# Tuning a nanobody against a GlcG/HbpS family heme-binding protein

A loop lysine was the most distinctive residue of this site on the target, a GlcG/HbpS family heme-binding protein from Mailhella. In the starting model, the nanobody's framework and CDR2 lay against it and hydrogen-bonded to its backbone, while CDR1 met a neighbouring helix.

The target sequence was: MVDVTLYHSIRNILNSLDELAADGAPVCLAIMHNDGALAALLRMPGVPGRIEHMAKGKAYTSVKMGCTTSALHDRLVRENITLADFMDPGMTSMPGGVPLIDKEGGILLGIGVSGRTAAEDEVLALRIRDMLQNDLNK

The starting nanobody, a 113-residue VHH, was: EVQLVESGGGVVQPGGSLRLSCVASRILFSLHYMAWYRQTPGNQRDWLATIYSNGNTYYADSVKGRFTVSRDNAKNTVYLQMNSLRPEDTALYYCRDNDTGYWGQGTLVTVSS

Predicted structure:
């Protein structure tokens, strides 16, 4: 179920990215599997190449930590620690990373969006996550 | 920081009902997936129910038909309506925000005569 269904859902998201992002600036979308490997990457026309690394870092971090990258940011501030304390240069606490979590709390994917403000990136990432979830439930 | 505060626990007789509430302090609550768990001493937390941002709900077999999860996005609140309670439902009940990974402190439900 997960691998084949997930593959189809990811393809549908990629085909729909223009429509999903029509309300604002173009974005880069990264999707990571729960093992941290890249599942998909699509950079819309006009998005600078450097944004790719941020989108991947957001997706990766959301899988690794099992939370949004904004929740990680809040944790770093609360505990007075830094990303360097995790000893993983692939991580980011920039908002825009969101995990896809099954009904029992298991992590399936990470979604990372970059190209807008951090807050806007997060909102779009959450909506993309919802589309993936809806496809899985079909 | 996300704070989740559960309430509504208490002592009830078998066959009774309780409604638990979980209030979240986040602006994006309407987009988050929320869940209820419970825990008895010496055991891991058991998943009970999840409500997605679109309102879709899913339940563990042990509570299906007796428990109902719902949300009020205007109040940043998720509820667990528990009916036909049994002694084995006695536990500490936790709310979880699945997107942030945060847990509430829990509210105790005791089902006994």
């Amino acid at each position: 179920m997960v691998d084949v269904t997930l593959y189809h859902s990811i393809r549908n998201i990629l085909n729909s990215l223009d429509e999903l992002a029509a309300d604002g600036a173009p974005v880069c979308l990264a999707i990571m599997h729960n093992d941290g490997a890249l599942a998909a990457l699509l950079r819309m026309p006009g998005v600078p190449g450097r944004i790719e690394h941020m989108a991947k870092g957001k997706a990766y971090t959301s899988v690794k930590m099992g939370c949004t990258t904004s929740a990680l940011h809040d944790r770093l501030v609360r505990e007075n620690i830094t990303l360097a304390d995790f000893m993983d240069p692939g991580m980011t606490s920039m908002p825009g990373g969101v995990p896809l979590i099954d009904k029992e709390g298991g992590i399936l994917l990470g979604i990372g969006v970059s190209g807008r403000t951090a807050a806007e990136d997060e909102v779009l990432a959450l909506r993309i996550r919802d589309m993936l979830q809806n496809d899985l439930n079909k | 920081e996300v704070q989740l505060v559960e309430s509504g626990g208490g002592v009830v007789q078998p066959g009774g009902s309780l409604r638990l509430s979980c209030v979240a302090s986040r602006i994006l609550f309407s987009l988050h997936y929320m869940a209820w768990y419970r825990q008895t001493p010496g055991n891991q937390r058991d998943w009970l129910a999840t409500i997605y941002s679109n309102g879709n709900t899913y339940y563990a077999d042990s509570v299906k038909g007796r428990f109902t999860v719902s949300r009020d996005n205007a109040k940043n609140t998720v509820y667990l309506q528990m009916n036909s309670l049994r002694p084995e439902d006695t536990a500490l009940y936790y709310c979880r925000d699945n997107d942030t990974g945060y847990w509430g402190q829990g509210t105790l439900v005791t089902v006994s005569s």

Residues are numbered sequentially along each chain, without an antibody numbering scheme. Every structure and verdict here came from a computer model of the interface, and none from an experiment. Each round mutated the running best, initially the starting nanobody, and was compared with it.

## Round 1: Y33S + Y58R

The binder's Tyr33, in CDR1, hydrogen-bonded to target Arg129 and Asp130 and lay against Arg129 and Gln133. Tyr58, in CDR2, touched target Lys103 and hydrogen-bonded to Asn137. Replacing both was predicted to be strongly deleterious, and the starting design stayed.

The mutant could not be placed reliably on the target. Losing both rings may have removed too much contact surface, but the effects could not be separated.

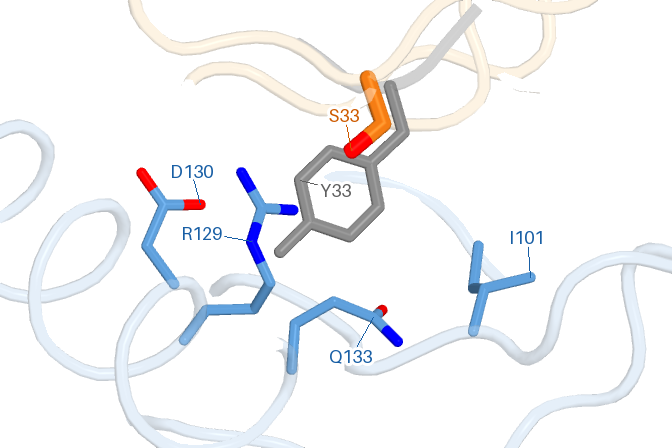
The Y33S site with target Ile101, Arg129, Asp130 and Gln133; close-ups show the old side chain in gray, the new one in orange and target residues in blue. Only one of the repeated predictions is pictured each time, with dashes for its possible hydrogen bonds; the text goes by what most predictions agree on, which may be fewer bonds.

## Round 2: Y33N + S53G + R96E + Y102N

Besides Tyr33, this round changed CDR2's Ser53, which hydrogen-bonded to target Asp130, and two CDR3 residues. Arg96 grazed target Gly105, while Tyr102 hydrogen-bonded to target Arg78 and the backbone of Ala71. The combination scored below the starting design and was dropped.

Again the model settled on no trustworthy arrangement. With polar groups removed and a charge reversed together, no single mutation could be blamed.

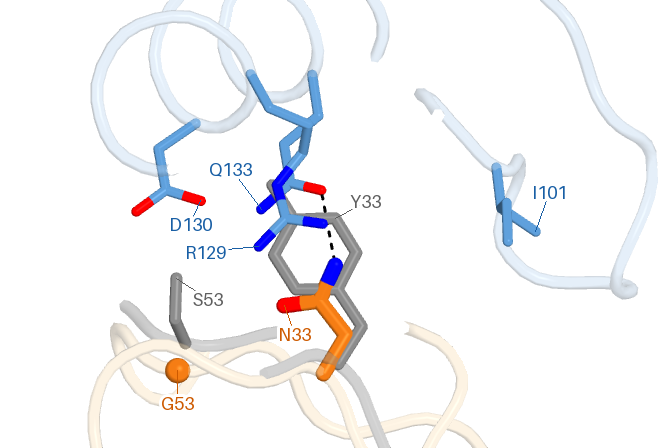
Y33N and S53G with target Ile101, Arg129, Asp130 and Gln133.

## Round 3: Y52N + N54S

In CDR2, Tyr52 hydrogen-bonded to the backbone of target Lys103 and to Gln133, which it also leaned on. Asn54 hydrogen-bonded to target Asn134. The modelled interaction got much weaker, so neither mutation was kept.

No dependable complex emerged. Tyr52 had spanned the target's loop and helix, a gap that asparagine was plausibly too short to bridge, though N54S may also have contributed.

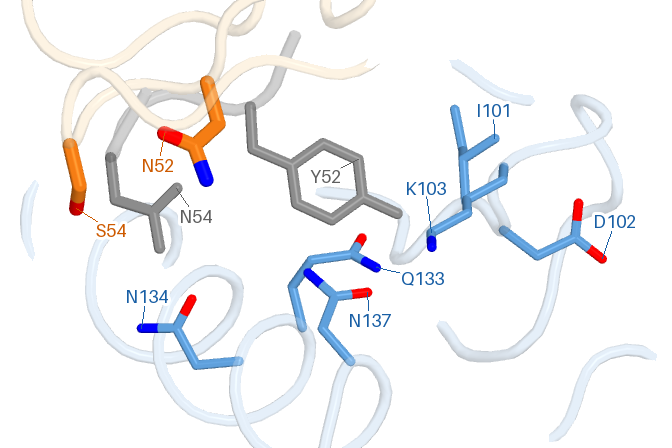
Y52N and N54S with target Ile101, Asp102, Lys103, Gln133, Asn134 and Asn137.

## Round 4: L28Y

Leu28, in CDR1, rested against target Glu122. Tyrosine here was predicted to be neutral, and leucine stayed.

The ring kept that contact and also reached target Val123. There was apparently room for a larger residue, but little reward for filling it.

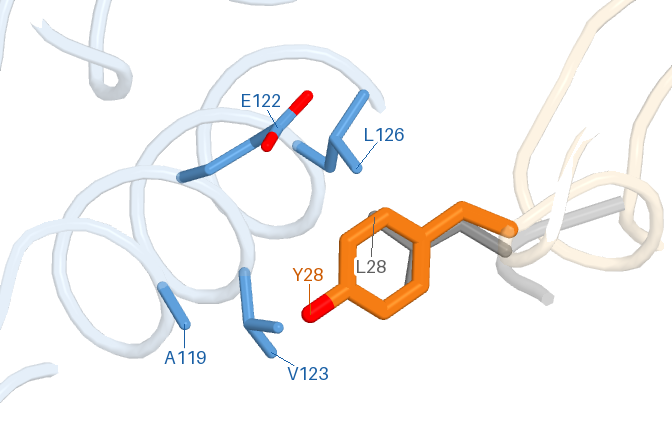
L28Y with target Ala119, Glu122, Val123 and Leu126.

## Round 5: Y33N

This time Tyr33, with its contacts to target Arg129, Asp130 and Gln133, was changed alone. The mutant was expected to be a stronger binder and became the running best.

Asn33 simply hydrogen-bonded to target Gln133. A neutral amide suits a glutamine partner, but the contacts did not fully explain a gain that came with less contact at this position. The result also suggested that round 2's loss involved its other mutations.

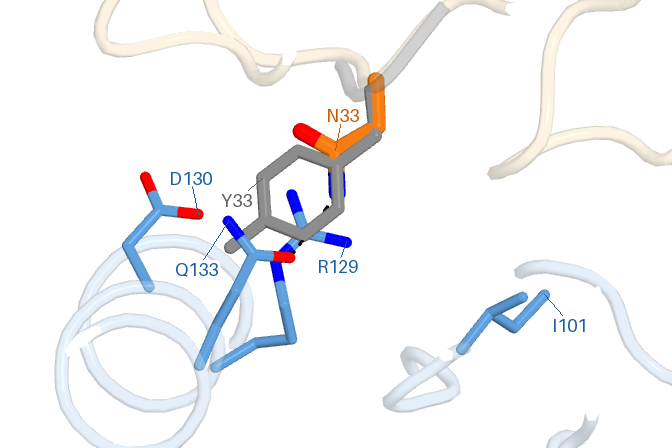
Y33N with target Ile101, Arg129, Asp130 and Gln133.

## Round 6: Y52H

In the running best, Tyr52 hydrogen-bonded to the target's Lys103 backbone and Asn137, and lay against Gln133 and Asn137. Histidine was predicted to be deleterious and was discarded.

His52 touched and hydrogen-bonded to target Gln133 but reached neither of the other partners. Binder His32 picked up target Leu126, while Glu1 lost target Arg78 and Tyr37 lost its bond to the target's Glu104 backbone. As in round 3, a shorter side chain seemed unable to match tyrosine's reach.

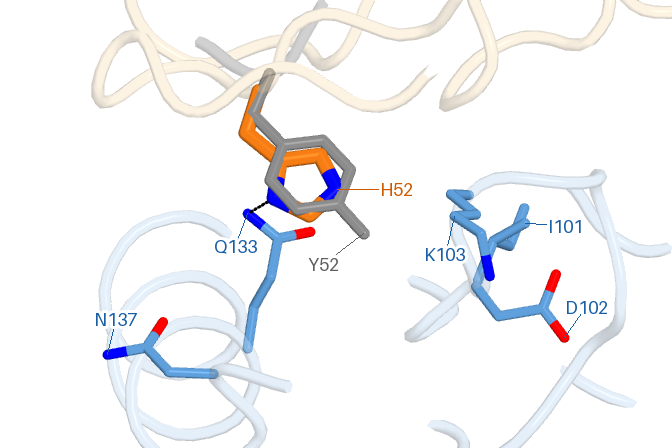
Y52H with target Ile101, Asp102, Lys103, Gln133 and Asn137.

## Round 7: N33D

The binder's Asn33, hydrogen-bonded to target Gln133, was exchanged for its acidic counterpart. This design scored far below the running best, and asparagine stayed.

Its placement on the target was too uncertain to read contacts from. Aspartate has nearly the same shape, but lacks the amide's hydrogen-bond donor and would bring negative charge near target Asp130. Either could have outweighed any attraction to Arg129.

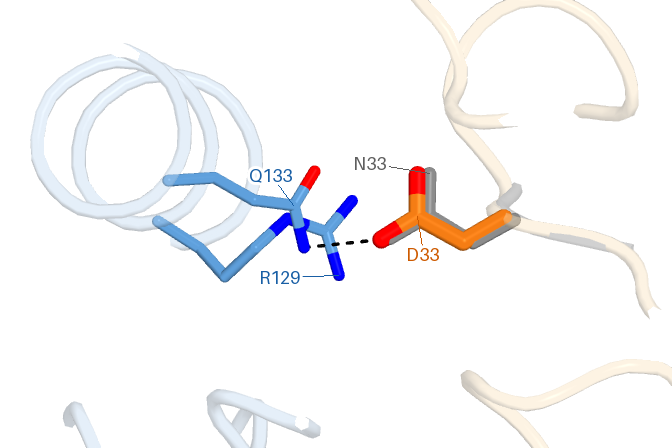
N33D with target Arg129 and Gln133.

## Round 8: N54L

CDR2's Asn54 was hydrogen-bonded to target Asn134. With leucine in its place, the modelled interaction was essentially unchanged, and the mutation was not adopted.

Leu54 gave up the bond and settled against target Asp130. Either the bond was worth little or the new contact made up for it.

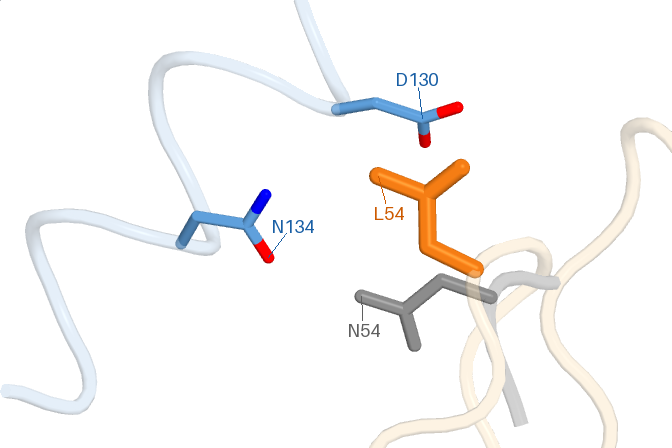
N54L with target Asp130 and Asn134.

## Round 9: R26A

Arg26, in CDR1, had formed a salt bridge with target Asp74 in the starting model, but had no persistent partner in the running best. Alanine was predicted to be beneficial and was carried forward alongside Y33N.

Ala26 made no lasting contact either, and binder Glu1 lost its contact with target Arg78. The contacts did not explain the improvement.

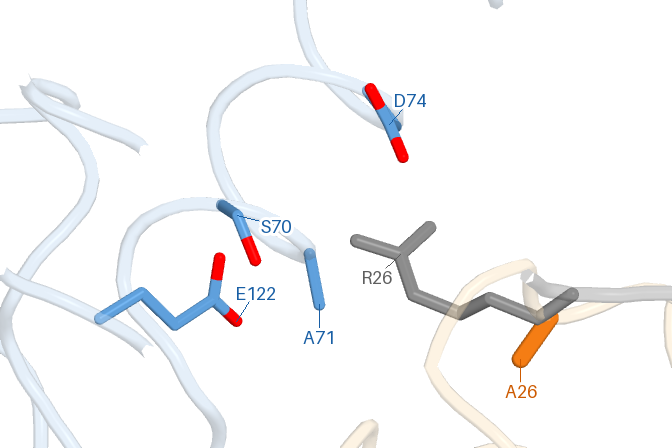
R26A with target Ser70, Ala71, Asp74 and Glu122.

## Round 10: L28K + T100G

The binder's Leu28 lay against target Glu122, and Thr100, in CDR3, against target Ala71. The double mutant was expected to be a weaker binder and was set aside.

Lys28 formed no salt bridge with Glu122 and only brushed target Val123, while Gly100 skimmed target Cys67 and Ala71. Binder Glu1 and Tyr102 gained contacts with target Arg78 and Ala71, respectively. However, binder Tyr37 and Tyr102 lost their hydrogen bonds to the target, and Asn98 left target Ile101. Glycine may have loosened CDR3, although neither mutation was tested alone.

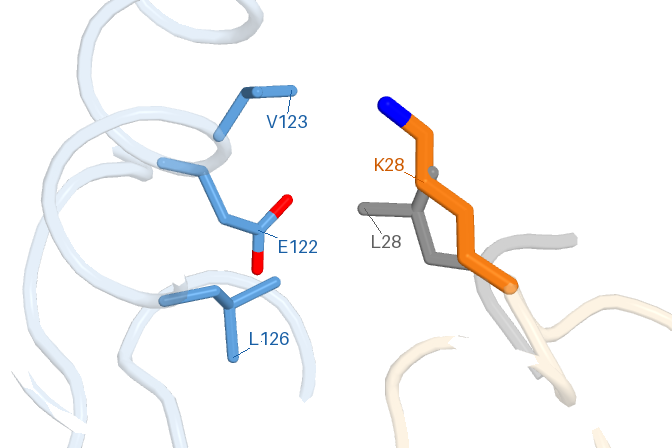
L28K with target Glu122, Val123 and Leu126.

## Round 11: N33I

Isoleucine replaced the binder's Asn33, which was bonded to target Gln133. The modelled interaction got weaker, leaving the running best in place.

Ile33 sat against target Arg129 and Gln133 without hydrogen bonding. Binder Leu28 gained target Leu126, but Thr50 and Tyr52 no longer rested against target Lys103 and Asn137, respectively. This polar patch seemed to prefer a side chain able to donate a hydrogen bond, as both asparagine and tyrosine could.

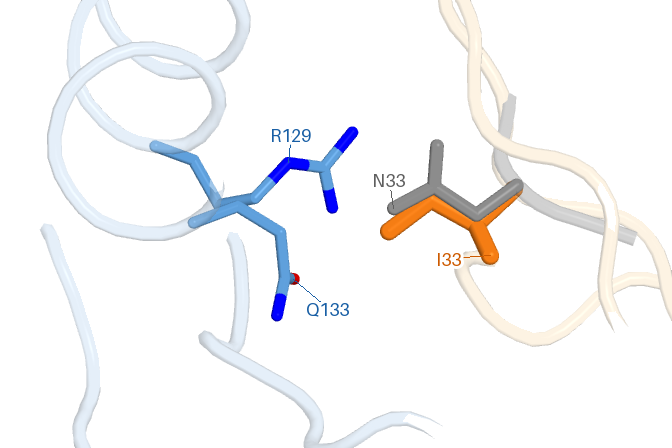
N33I with target Arg129 and Gln133.

## Round 12: Y58I

Tyr58, in CDR2, lay against both Lys103 and Asn137 of the target. The isoleucine variant scored below the running best and was not kept.

Ile58 touched only Lys103. Binder Asn33 also lost its bond to target Gln133, and Thr50 no longer pressed against Lys103. A short, branched side chain probably could not cover the same span as the ring.

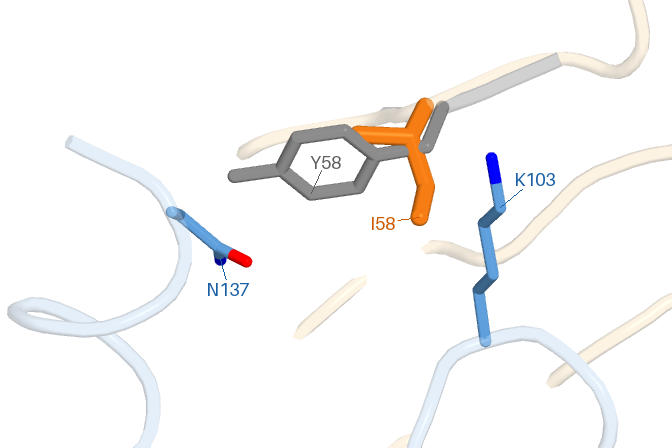
Y58I with target Lys103 and Asn137.

## Round 13: Y58R

The same tyrosine, between target Lys103 and Asn137, was next changed to arginine. This was predicted to be deleterious, so Tyr58 remained.

Arg58 touched Asn137 and hydrogen-bonded to its backbone but left Lys103, perhaps through charge repulsion. Binder Asn33 and Thr50 suffered the same losses as in round 12. Each replacement had kept only one of tyrosine's partners, suggesting that reaching both mattered.

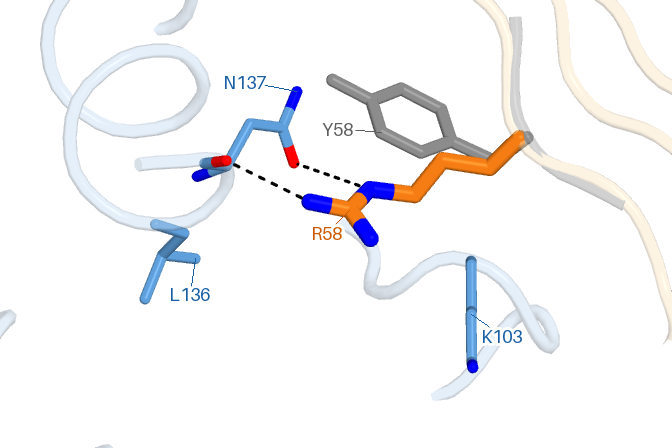
Y58R with target Lys103, Leu136 and Asn137.

## Round 14: L31Y + N98Y

Leu31, in CDR1, touched target Val123 and Leu126, and its backbone hydrogen-bonded to Arg129. Asn98, in CDR3, touched target Ile101. With both changed to tyrosine, the modelled interaction got stronger, and this became the running best.

Tyr31 kept Leu126 and the backbone bond but lost Val123. Tyr98 lay against target Ile101, Lys103 and Gly105 and hydrogen-bonded to the backbones of the last two. Binder Tyr52 also regained its contact and backbone bond with Lys103. A ring tipped with a hydroxyl suits a loop with exposed backbone, so a firmer hold there was a plausible explanation, though neither mutation was isolated.

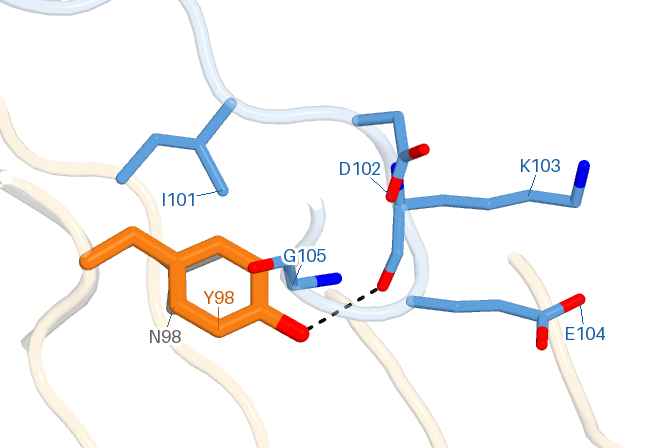
N98Y with target Ile101, Asp102, Lys103, Glu104 and Gly105.

## Round 15: L28H + R96L

The binder's Leu28 still rested on target Glu122, and Arg96 only grazed target Gly105. The pair of mutations was predicted to be deleterious and was dropped.

His28 made only glancing contact with Glu122, and Leu96 had no stable target partner. Poorer packing at 28 could have contributed, as could an indirect role for Arg96 in shaping CDR3.

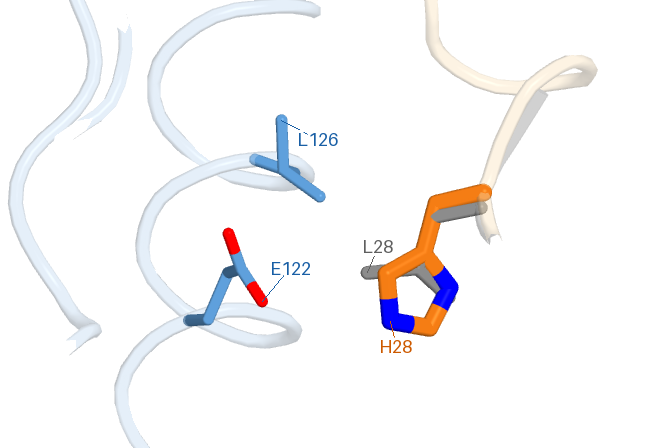
L28H with target Glu122 and Leu126.

## Round 16: Y102A

CDR3's Tyr102 lay against target Arg78 and hydrogen-bonded to it. The alanine mutant scored level with the running best, which stayed as it was.

Ala102 made no lasting contact with the target. Despite its convincing appearance, the Arg78 interaction evidently added little in the model.

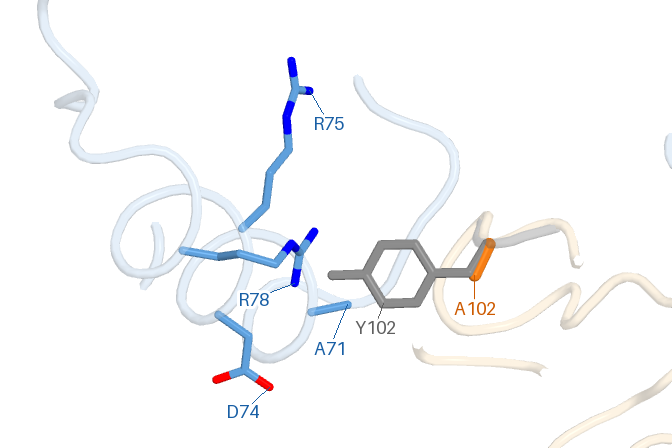
Y102A with target Ala71, Asp74, Arg75 and Arg78.

## Round 17: Y31W + N33Y + G101A + Y102A

In CDR1, Tyr31 touched target Leu126 and bonded through its backbone to Arg129, while Asn33 bonded to target Gln133. In CDR3, Gly101 brushed target Gly66 and Cys67, and Tyr102 held target Arg78. The combined mutant was expected to be a stronger binder, and all four mutations were kept.

Trp31 preserved the backbone bond and spread across target Leu126, Arg127 and Asp130. The restored Tyr33 lay against target Arg129 and Gln133 and hydrogen-bonded to Asp130. Ala101 still made only slight contact, and Ala102 had no steady partner. Binder Tyr52 and Tyr58 stopped resting against target Asn137, but Tyr58 gained a hydrogen bond to it, and Asp99 drew against target Thr68.

Broader aromatic coverage of the helix was a plausible reason, though no single mutation could be credited. Since asparagine had beaten tyrosine in round 5, the preference at 33 may have depended on its neighbours.

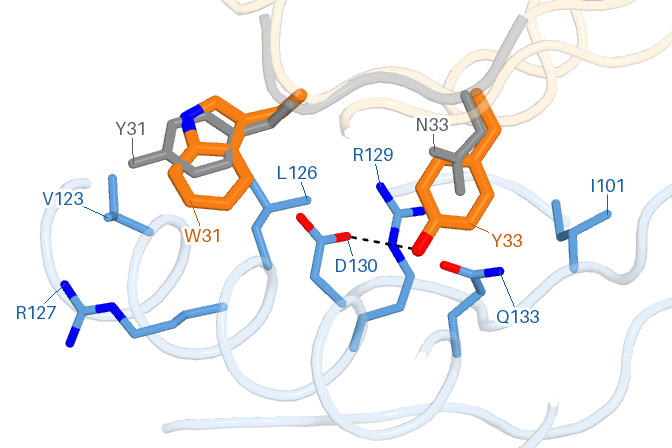
Y31W and N33Y with target Ile101, Val123, Leu126, Arg127, Arg129, Asp130 and Gln133.

## The final design

The round 17 design was the best overall. It carried R26A + L31W + N98Y + G101A + Y102A relative to the start, scored far above it, and had a confidently predicted interface.

Its sequence was: EVQLVESGGGVVQPGGSLRLSCVASAILFSWHYMAWYRQTPGNQRDWLATIYSNGNTYYADSVKGRFTVSRDNAKNTVYLQMNSLRPEDTALYYCRDYDTAAWGQGTLVTVSS

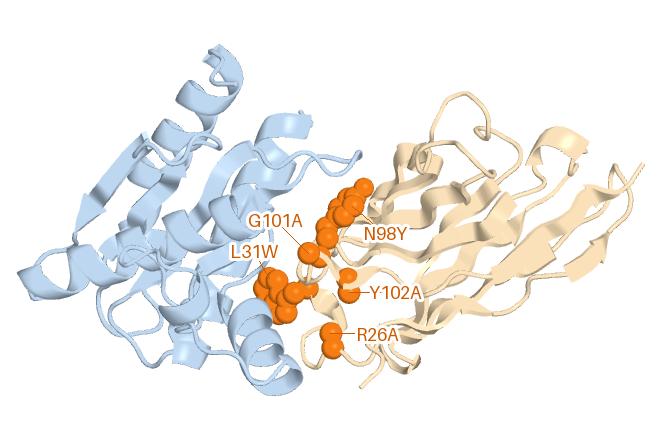
The whole final complex, with the target in pale blue, the binder in pale orange and the side chains that differ from the start as orange spheres.

## What this target wants from a binder

The predictions favored aromatic side chains and backbone hydrogen bonds around the target's Lys103 loop. Binder Tyr52 and Tyr58 linked that loop to the adjacent helix, and every replacement tried scored lower. Tyr98 joined them in an improved pair. Binder Tyr37, Trp47 and Thr50 also bonded to the loop's backbone, but were never varied.

Along the target helix from Glu122 to Asn137, the best model used a large aromatic at binder position 31 and an uncharged hydrogen-bond donor at 33, where asparagine and tyrosine each featured in a gain. Binder Ser53 bonded to target Asp130, and Asp99 held target Thr68 and formed a salt bridge with Arg129, although neither was tested alone.

The predictions argued against aspartate or isoleucine at binder position 33, shorter residues at 52, and isoleucine or arginine at 58. Lysine or histidine at 28 and replacements of Arg96 appeared only in losing combinations, so those warnings were less certain. The model tolerated tyrosine at 28, leucine at 54 and alanine at 102, and preferred alanine to arginine at 26.